# Reading the interface of a minibinder against PBS lyase

The target is a bacterial PBS lyase.

Target sequence: MRNKKDTYISKEDFIKVIADFIEMGHIENIAAMFRQDKENYLLCGDLISDERYMVRIGMAVLFEELSRCNPHDLPLAIPSLRAKLRSETNYVRGDAATLLGIIGTDEAREPLKSLLNDPDRQVVEIVQDILSCP

Starting minibinder: MKDIKKIIEELLENPDVSPEARVLLQILLAFVEEHPDEEDFEAHFKEILEKGKKKYPGNPEAVSILEELLEAE

The predicted pose of the binder on its target:
């Protein structure tokens, strides 16, 4: 989990505490955690799947902060975010696409092309906006 | 002036700390480590404590940990 060598904690409990901090607006604490353990980027798909609106907004704020301070690490989140582009929940697909747009690399943008045909118009609009920018 | 980093590290070595409280301590430690010249974490810990109490009443271990850190300041 977060401490892969010594600490027993379920993935669900680890994600819950992180999501609670994000909801409370403590983005700086979570950004510090991500800088110190890059494996936390693997959790981004689960974090963006949280139904709480403030957690999803906070994830975007976190990614904007990380893009300014640690842009080279952001691609570590791509596999888990890409997996969420196939979510049955439209806002999860849209929010995953938004975070991939913040990462902004060719690897992050390539899977967004499949969402140009998404059945949800807001998802299509999000992806069109991202892919229209260089 | 107390060494907050060392206090957090000692709390993390306690095997009786719950998994959830351990994640809290890890998050706090990460922030403290990024501010090696900061002398006063009191305002930051108070904000976390106040928001935690308002949003998540009934998490007494988390509250106890934050109160212990505030007393060390």
């Amino acid at each position: 989990m977060r401490n892969k060598k010594d600490t027993y904690i379920s993935k669900e409990d680890f994600i819950k505490v992180i999501a609670d901090f994000i909801e409370m607006g403590h983005i700086e604490n979570i950004a510090a955690m991500f800088r110190q353990d890059k494996e936390n980027y693997l959790l981004c798909g689960d974090l963006i799947s949280d139904e709480r609106y403030m957690v999803r907004i906070g994830m975007a704020v976190l990614f904007e902060e990380l893009s300014r301070c640690n842009p080279h690490d952001l691609p570590l989140a791509i596999p888990s975010l890409r997996a969420k582009l196939r979510s049955e929940t439209n806002y999860v697909r849209g929010d995953a696409a938004t975070l991939l747009g913040i990462i902004g690399t060719d690897e992050a943008r390539e899977p967004l092309k499949s969402l140009l045909n998404d059945p949800d118009r807001q998802v299509v609009e999000i992806v069109q906006d991202i892919l229209s920018c260089p | 002036m107390k060494d907050i980093k060392k206090i957090i590290e000692e709390l993390l070595e306690n095997p009786d700390v719950s998994p959830e409280a351990r994640v809290l301590l890890q998050i706090l430690l990460a922030f403290v480590e990024e501010h090696p010249d900061e002398e006063d974490f009191e305002a930051h810990f108070k904000e976390i404590l106040e928001k935690g109490k308002k949003k998540y009443p009934g998490n007494p271990e988390a509250v106890s940990i934050l109160e212990e850190l505030l007393e060390a300041e």

All structures and binding outcomes here are computed predictions, with no affinity measurements behind them.

## 1. E20L, L24I, G52A

Together, E20L, L24I and G52A produce tighter predicted binding. In the binder's second helix, Glu20 forms a salt bridge with target Lys16 but lies near the like-charged Asp20; leucine gives up both and grazes target Val17. Binder Ile24 still packs on target Phe21, and Ala52, like glycine, only brushes target Met24. Relief of repulsion may help, though no change is isolated. This mutant becomes the baseline.

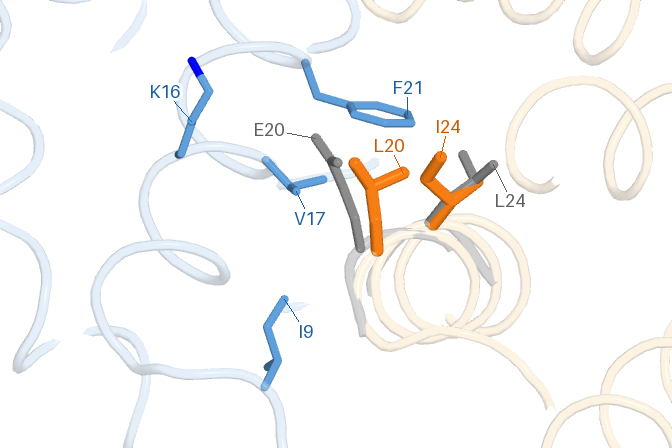
E20L and L24I near target Lys16, Val17 and Phe21, with old side chains gray, new ones orange and target residues blue. Here and below, any dashes link polar atoms that lie close in one sampled model; the text follows the consensus of the predictions, so the two can differ.

## 2. A30M, E33I, Y56A

The A30M, E33I, Y56A mutant is predicted to bind far worse than the baseline. Binder Ala30 normally fits against target Ala32 and Met33, Glu33 grazes target Gln36, and Tyr56 hydrogen-bonds to target Asp20. The mutant cannot be placed reliably, so crowding by methionine and loss of the tyrosine are only possible explanations.

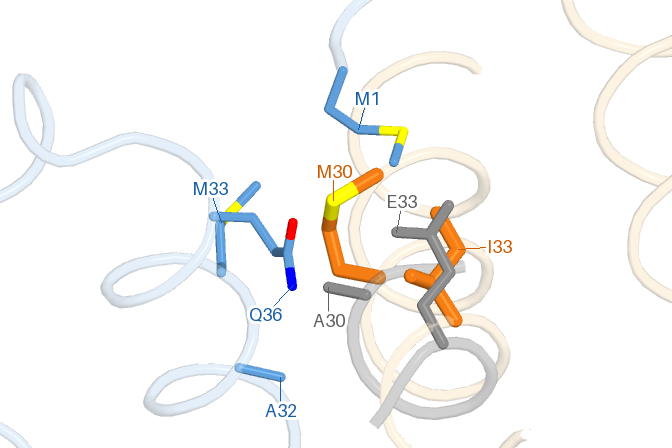
A30M and E33I with target Ala32, Met33 and Gln36.

## 3. F31Y

With F31Y, the modelled hold on the target is neither firmer nor looser. Either ring at binder position 31 packs on target Glu28 and Asn29, so the added hydroxyl seems merely tolerated. The baseline stands.

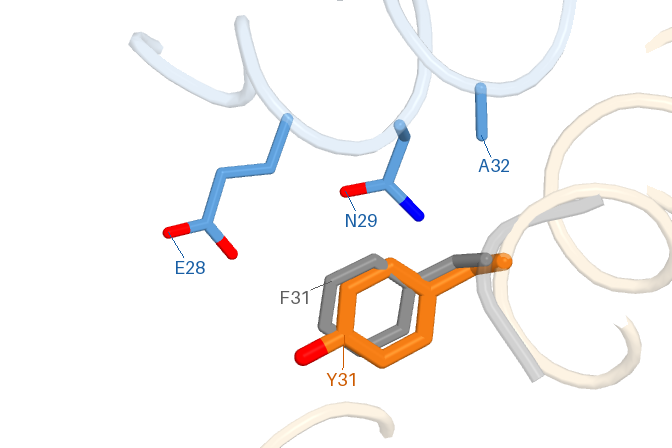
F31Y beside target Glu28, Asn29 and Ala32.

## 4. P15I, F31L, K51L

Taken together, P15I, F31L and K51L appear to strongly disfavor predicted binding. Binder loop position 15 has no steady contact either way, and Leu31 keeps target Asn29 but loses Glu28. In the binder's third helix, Lys51 hydrogen-bonds to target His26 and the Met24 backbone; leucine adds packing on target Phe21 but cannot make those bonds. Both the lost ring and the lost polarity are suspects.

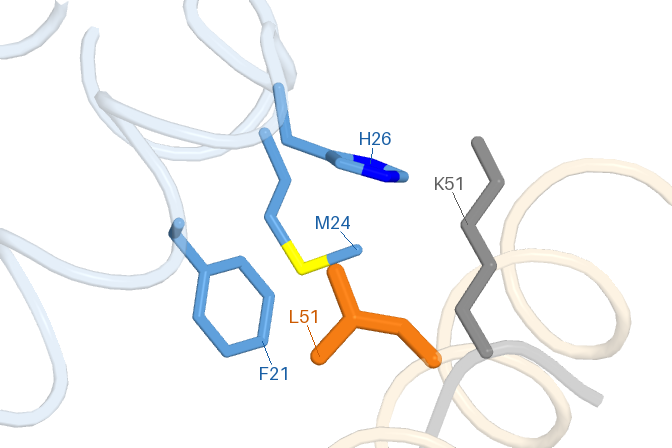
K51L with target Phe21, Met24 and His26, the old binder laid onto the new pose.

## 5. E34M, E47V, I48M

E34M, E47V and I48M produce much weaker predicted binding. Binder Met34 packs on target Ala32, Arg35 and Gln36 but forfeits glutamate's salt bridge to Arg35. Val47 loses target His26, while the flexible Met48 keeps Phe21 and His26 and adds Asn29. The extra packing evidently fails to compensate, but the cost cannot be assigned to one change.

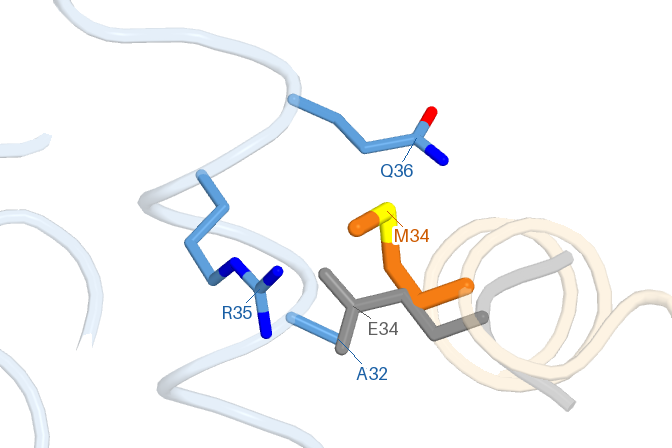
E34M beside target Ala32, Arg35 and Gln36.

## 6. K51D

The K51D mutant is predicted to be a better binder than the baseline, and replaces it. Aspartate loses the bond to the target's Met24 backbone but still packs on Met24 and hydrogen-bonds to His26. Elsewhere, binder Ile27 reaches target Ile18 and binder Lys55 pairs with target Asp20. A short hydrogen-bond acceptor may suit the histidine better than a long cation does.

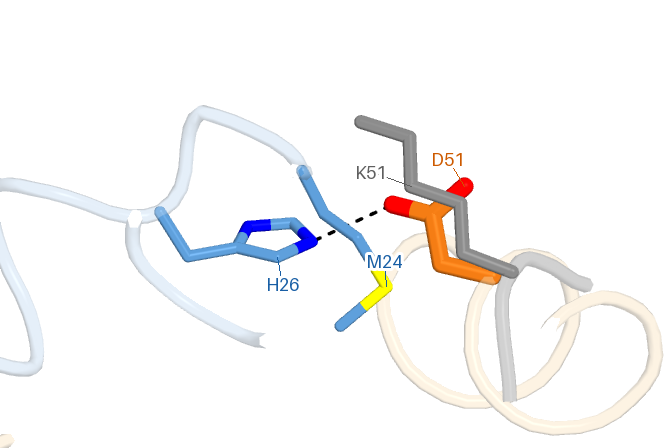
K51D with target Met24 and His26.

## 7. Q26L, E33R, K55E

Judged against the baseline, the Q26L, E33R, K55E mutant has about the same computed grip. Binder Leu26 and Arg33 turn glancing contacts into packing on target Phe14 and Gln36, respectively. Binder Glu55 loses lysine's salt bridges to target Asp20 and Glu23, along with its like-charge approach to Arg52. Gains and losses may cancel, and none of the changes is kept.

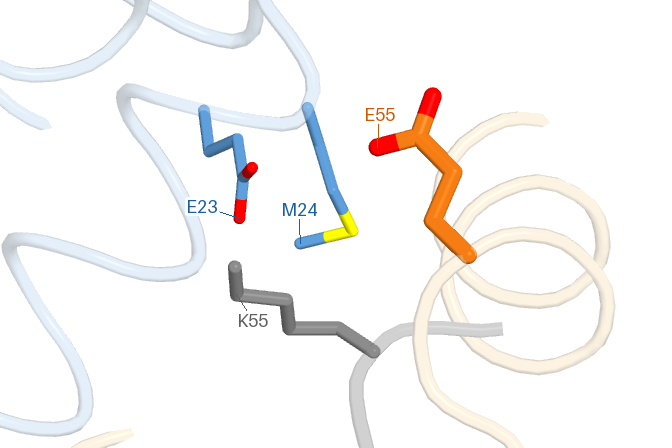
K55E near target Glu23 and Met24, the old binder laid onto the new pose.

## 8. V23A, K55R

As a pair, V23A and K55R appear to disfavor binding in the prediction. Binder Val23 packs on target Ile9, Phe14 and Val17, and the smaller alanine loses Ile9. Binder Arg55 preserves both salt bridges but no longer packs on target Met24. Thinner hydrophobic contact at either site could be responsible.

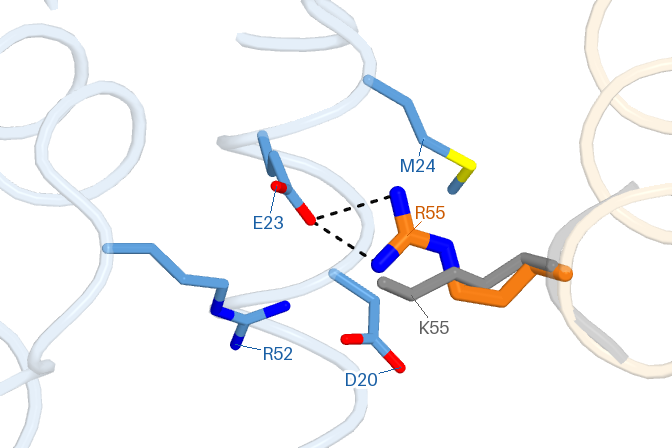
K55R among target Asp20, Glu23, Met24 and Arg52.

## 9. L20V, I48V, K55R

The combination L20V, I48V and K55R yields weaker predicted binding. Binder Val20 retains target Val17, but shortening Ile48 loses target His26 while keeping Phe21. Binder Arg55 now bridges to target Asp20 but not Glu23. Both arginine mutants fare worse, yet each also shrinks a hydrophobic side chain, so arginine's role stays uncertain.

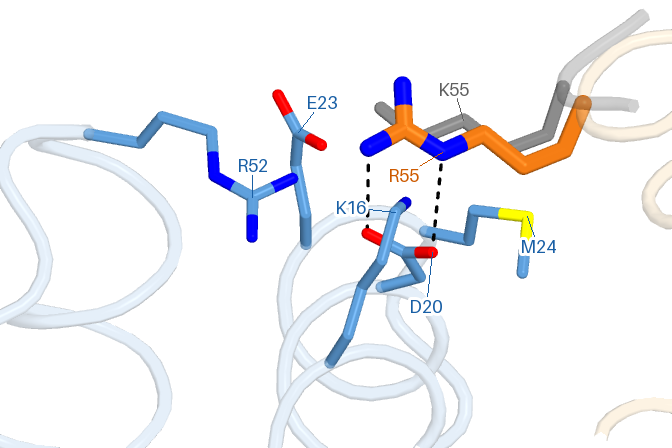
K55R with target Lys16, Asp20, Glu23, Met24 and Arg52.

## 10. F31I, E34Q

The F31I, E34Q mutant is expected to bind far worse than the baseline. Binder Ile31 packs on target Glu28 and Ala32, abandoning Asn29. Binder Gln34 trades the salt bridge for hydrogen bonds to target Arg35 and the Ala32 backbone. As in mutant 4, a large drop accompanies removal of the ring at 31, suggesting that a broad, flat side chain matters there.

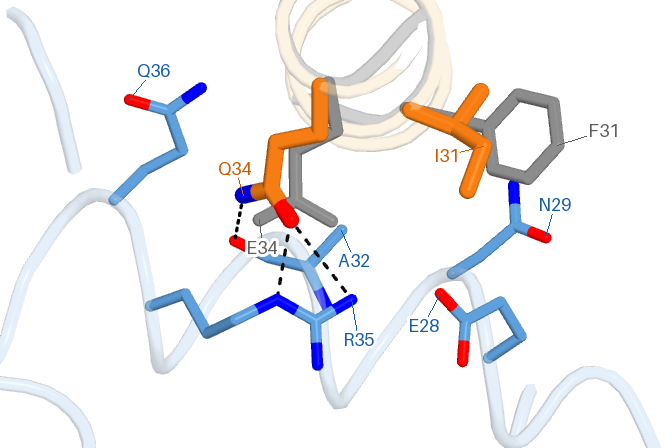
E34Q and F31I with target Glu28, Asn29, Ala32 and Arg35.

## 11. R22E, E47L

With R22E and E47L, the predicted hold is essentially unchanged. Binder Glu22 keeps arginine's packing on target Ile9 and adds Lys5, while Leu47 largely withdraws from target His26. Neither original charge looks essential, and the baseline stays.

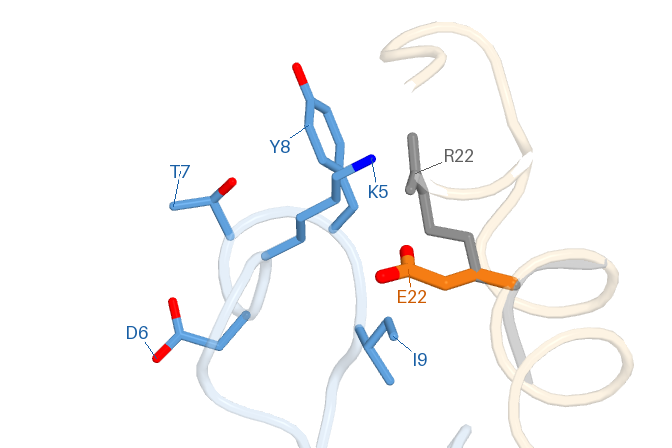
R22E beside target Lys5, Thr7 and Ile9.

## 12. P19Q, E33M, E34A

Collectively, P19Q, E33M and E34A appear neutral for modelled binding, and are not kept. Binder Gln19 and Met33 turn light touches into packing on target Ile9 and Gln36, respectively. Binder Ala34 loses the salt bridge to target Arg35. Unless the new packing masks its loss, that bridge is dispensable, which shifts suspicion to the other changes in mutants 5 and 10.

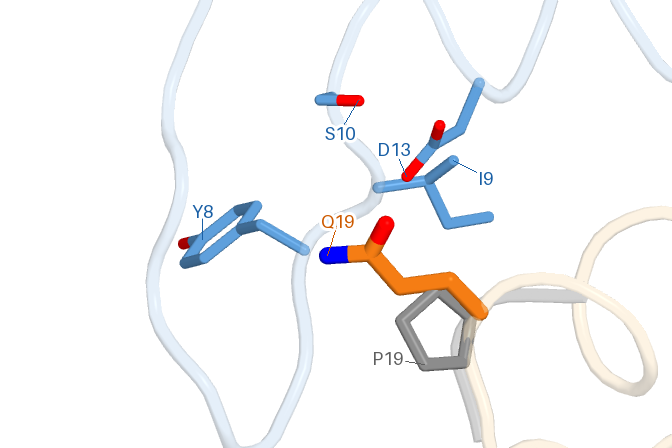
P19Q near target Ile9, Ser10 and Asp13.

## 13. P19S, P57K

P19S with P57K produces tighter predicted binding and sets a new baseline. Early in the binder's second helix, Pro19 only skims target Ile9 and Asp13, whereas serine hydrogen-bonds to Asp13 and the Ser10 backbone. Binder loop position 57 has no steady contact either way. Some contacts lapse, including binder Glu47's with target His26. Serine's new bonds are the likelier cause of the gain, though it is not tested alone.

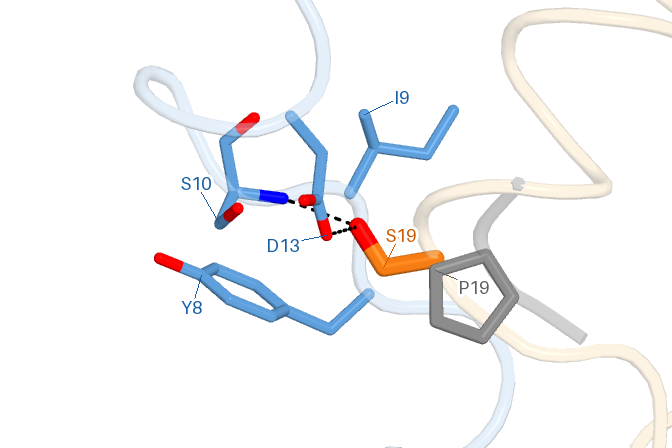
P19S near target Ile9, Ser10 and Asp13.

## 14. E13A

The E13A mutant is predicted to bind about as well as the baseline, which stays. Position 13 lies in the binder's first helix, where neither side chain steadily touches the target.

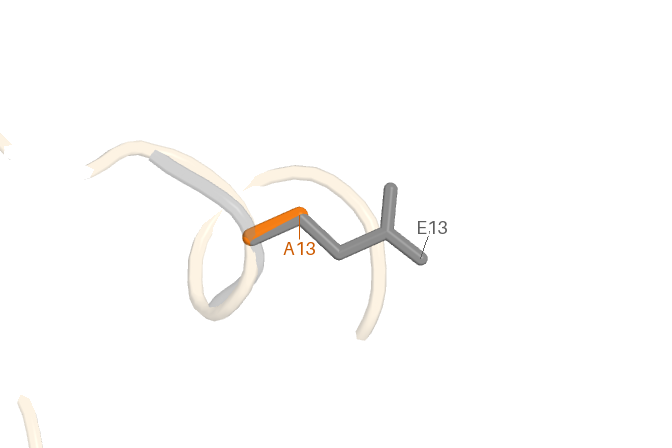
E13A, with no target residue close enough to draw.

## 15. Q26V, Y56I

Against the baseline, the Q26V, Y56I mutant's computed hold is far looser. Binder Gln26 brushes target Ile9, Phe14 and Met33; valine brushes only Met33. Binder Ile56 loses both the packing and the hydrogen bond that tyrosine makes with target Asp20. Mutant 2 also lacks this tyrosine and also falls sharply, which implicates it without proving the case.

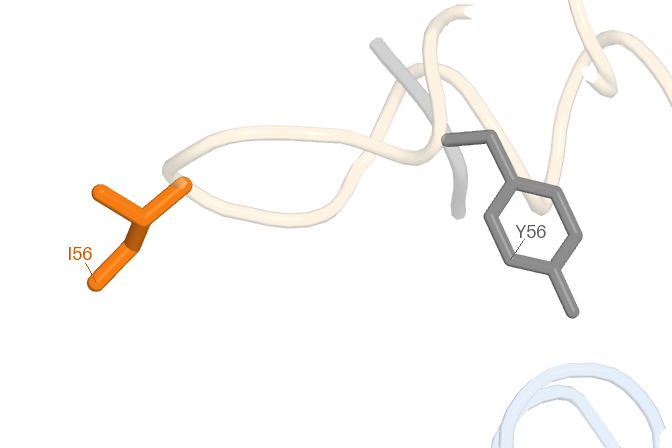
Y56I, the old binder laid onto the new pose, with no target residue close enough to draw.

## 16. R22K, F31Y, P36G

Taken together, R22K, F31Y and P36G appear to favor predicted binding, and are kept. Binder Lys22 still packs on target Thr7 and Ile9 but drops arginine's bond to the Asp6 backbone. Binder Tyr31 covers target Glu28 and Asn29, where the baseline's phenylalanine touches only Asn29. Neither proline nor glycine at binder loop position 36 makes steady contact. Since F31Y alone is neutral in mutant 3, these contacts do not fully explain the gain.

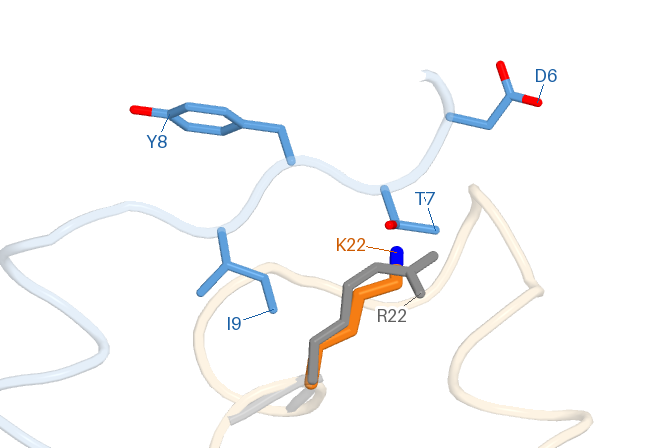
R22K beside target Asp6, Thr7 and Ile9.

## What the predictions favor

Mutant 16 is the best design, with a confidently modelled interface and far better predicted binding than the start. It carries P19S, E20L, R22K, L24I, F31Y, P36G, K51D, G52A and P57K.

Final sequence: MKDIKKIIEELLENPDVSSLAKVILQILLAYVEEHGDEEDFEAHFKEILEDAKKKYKGNPEAVSILEELLEAE

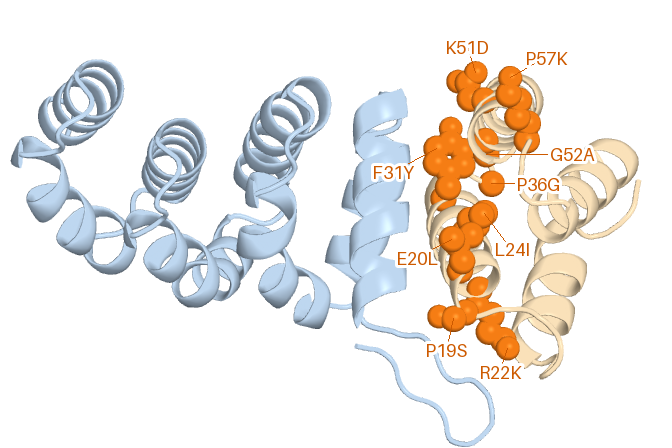
The final complex, with the target pale blue, the binder pale orange and side chains that differ from the start as orange spheres.

The predictions favor a hydrophobic face on the binder's second helix. Leu20, Val23, Ile24 and Ile27 gather around target Val17, with Val23 also reaching Phe14, and Ile27 reaching Ile18, Phe21, Ile30 and Met33. A small residue at binder position 30 fits against target Ala32 and Met33, an aromatic ring at 31 covers Glu28 and Asn29, and isoleucine at 48 meets His26 and Asn29.

Around this face, the favored binder residues are polar: Ser19 for target Ser10 and Asp13, Asp51 for His26, Tyr56 for Asp20, and Lys55 for Asp20 and Glu23. Of these, only Asp51 is supported by a single change. Binder positions 22, 33 and 34 look more permissive.

The changes to avoid, each inferred from combined mutants, are removing the rings at binder positions 31 and 56, shrinking Val23 or Ile48, and putting bulk at 30 or leucine at 51.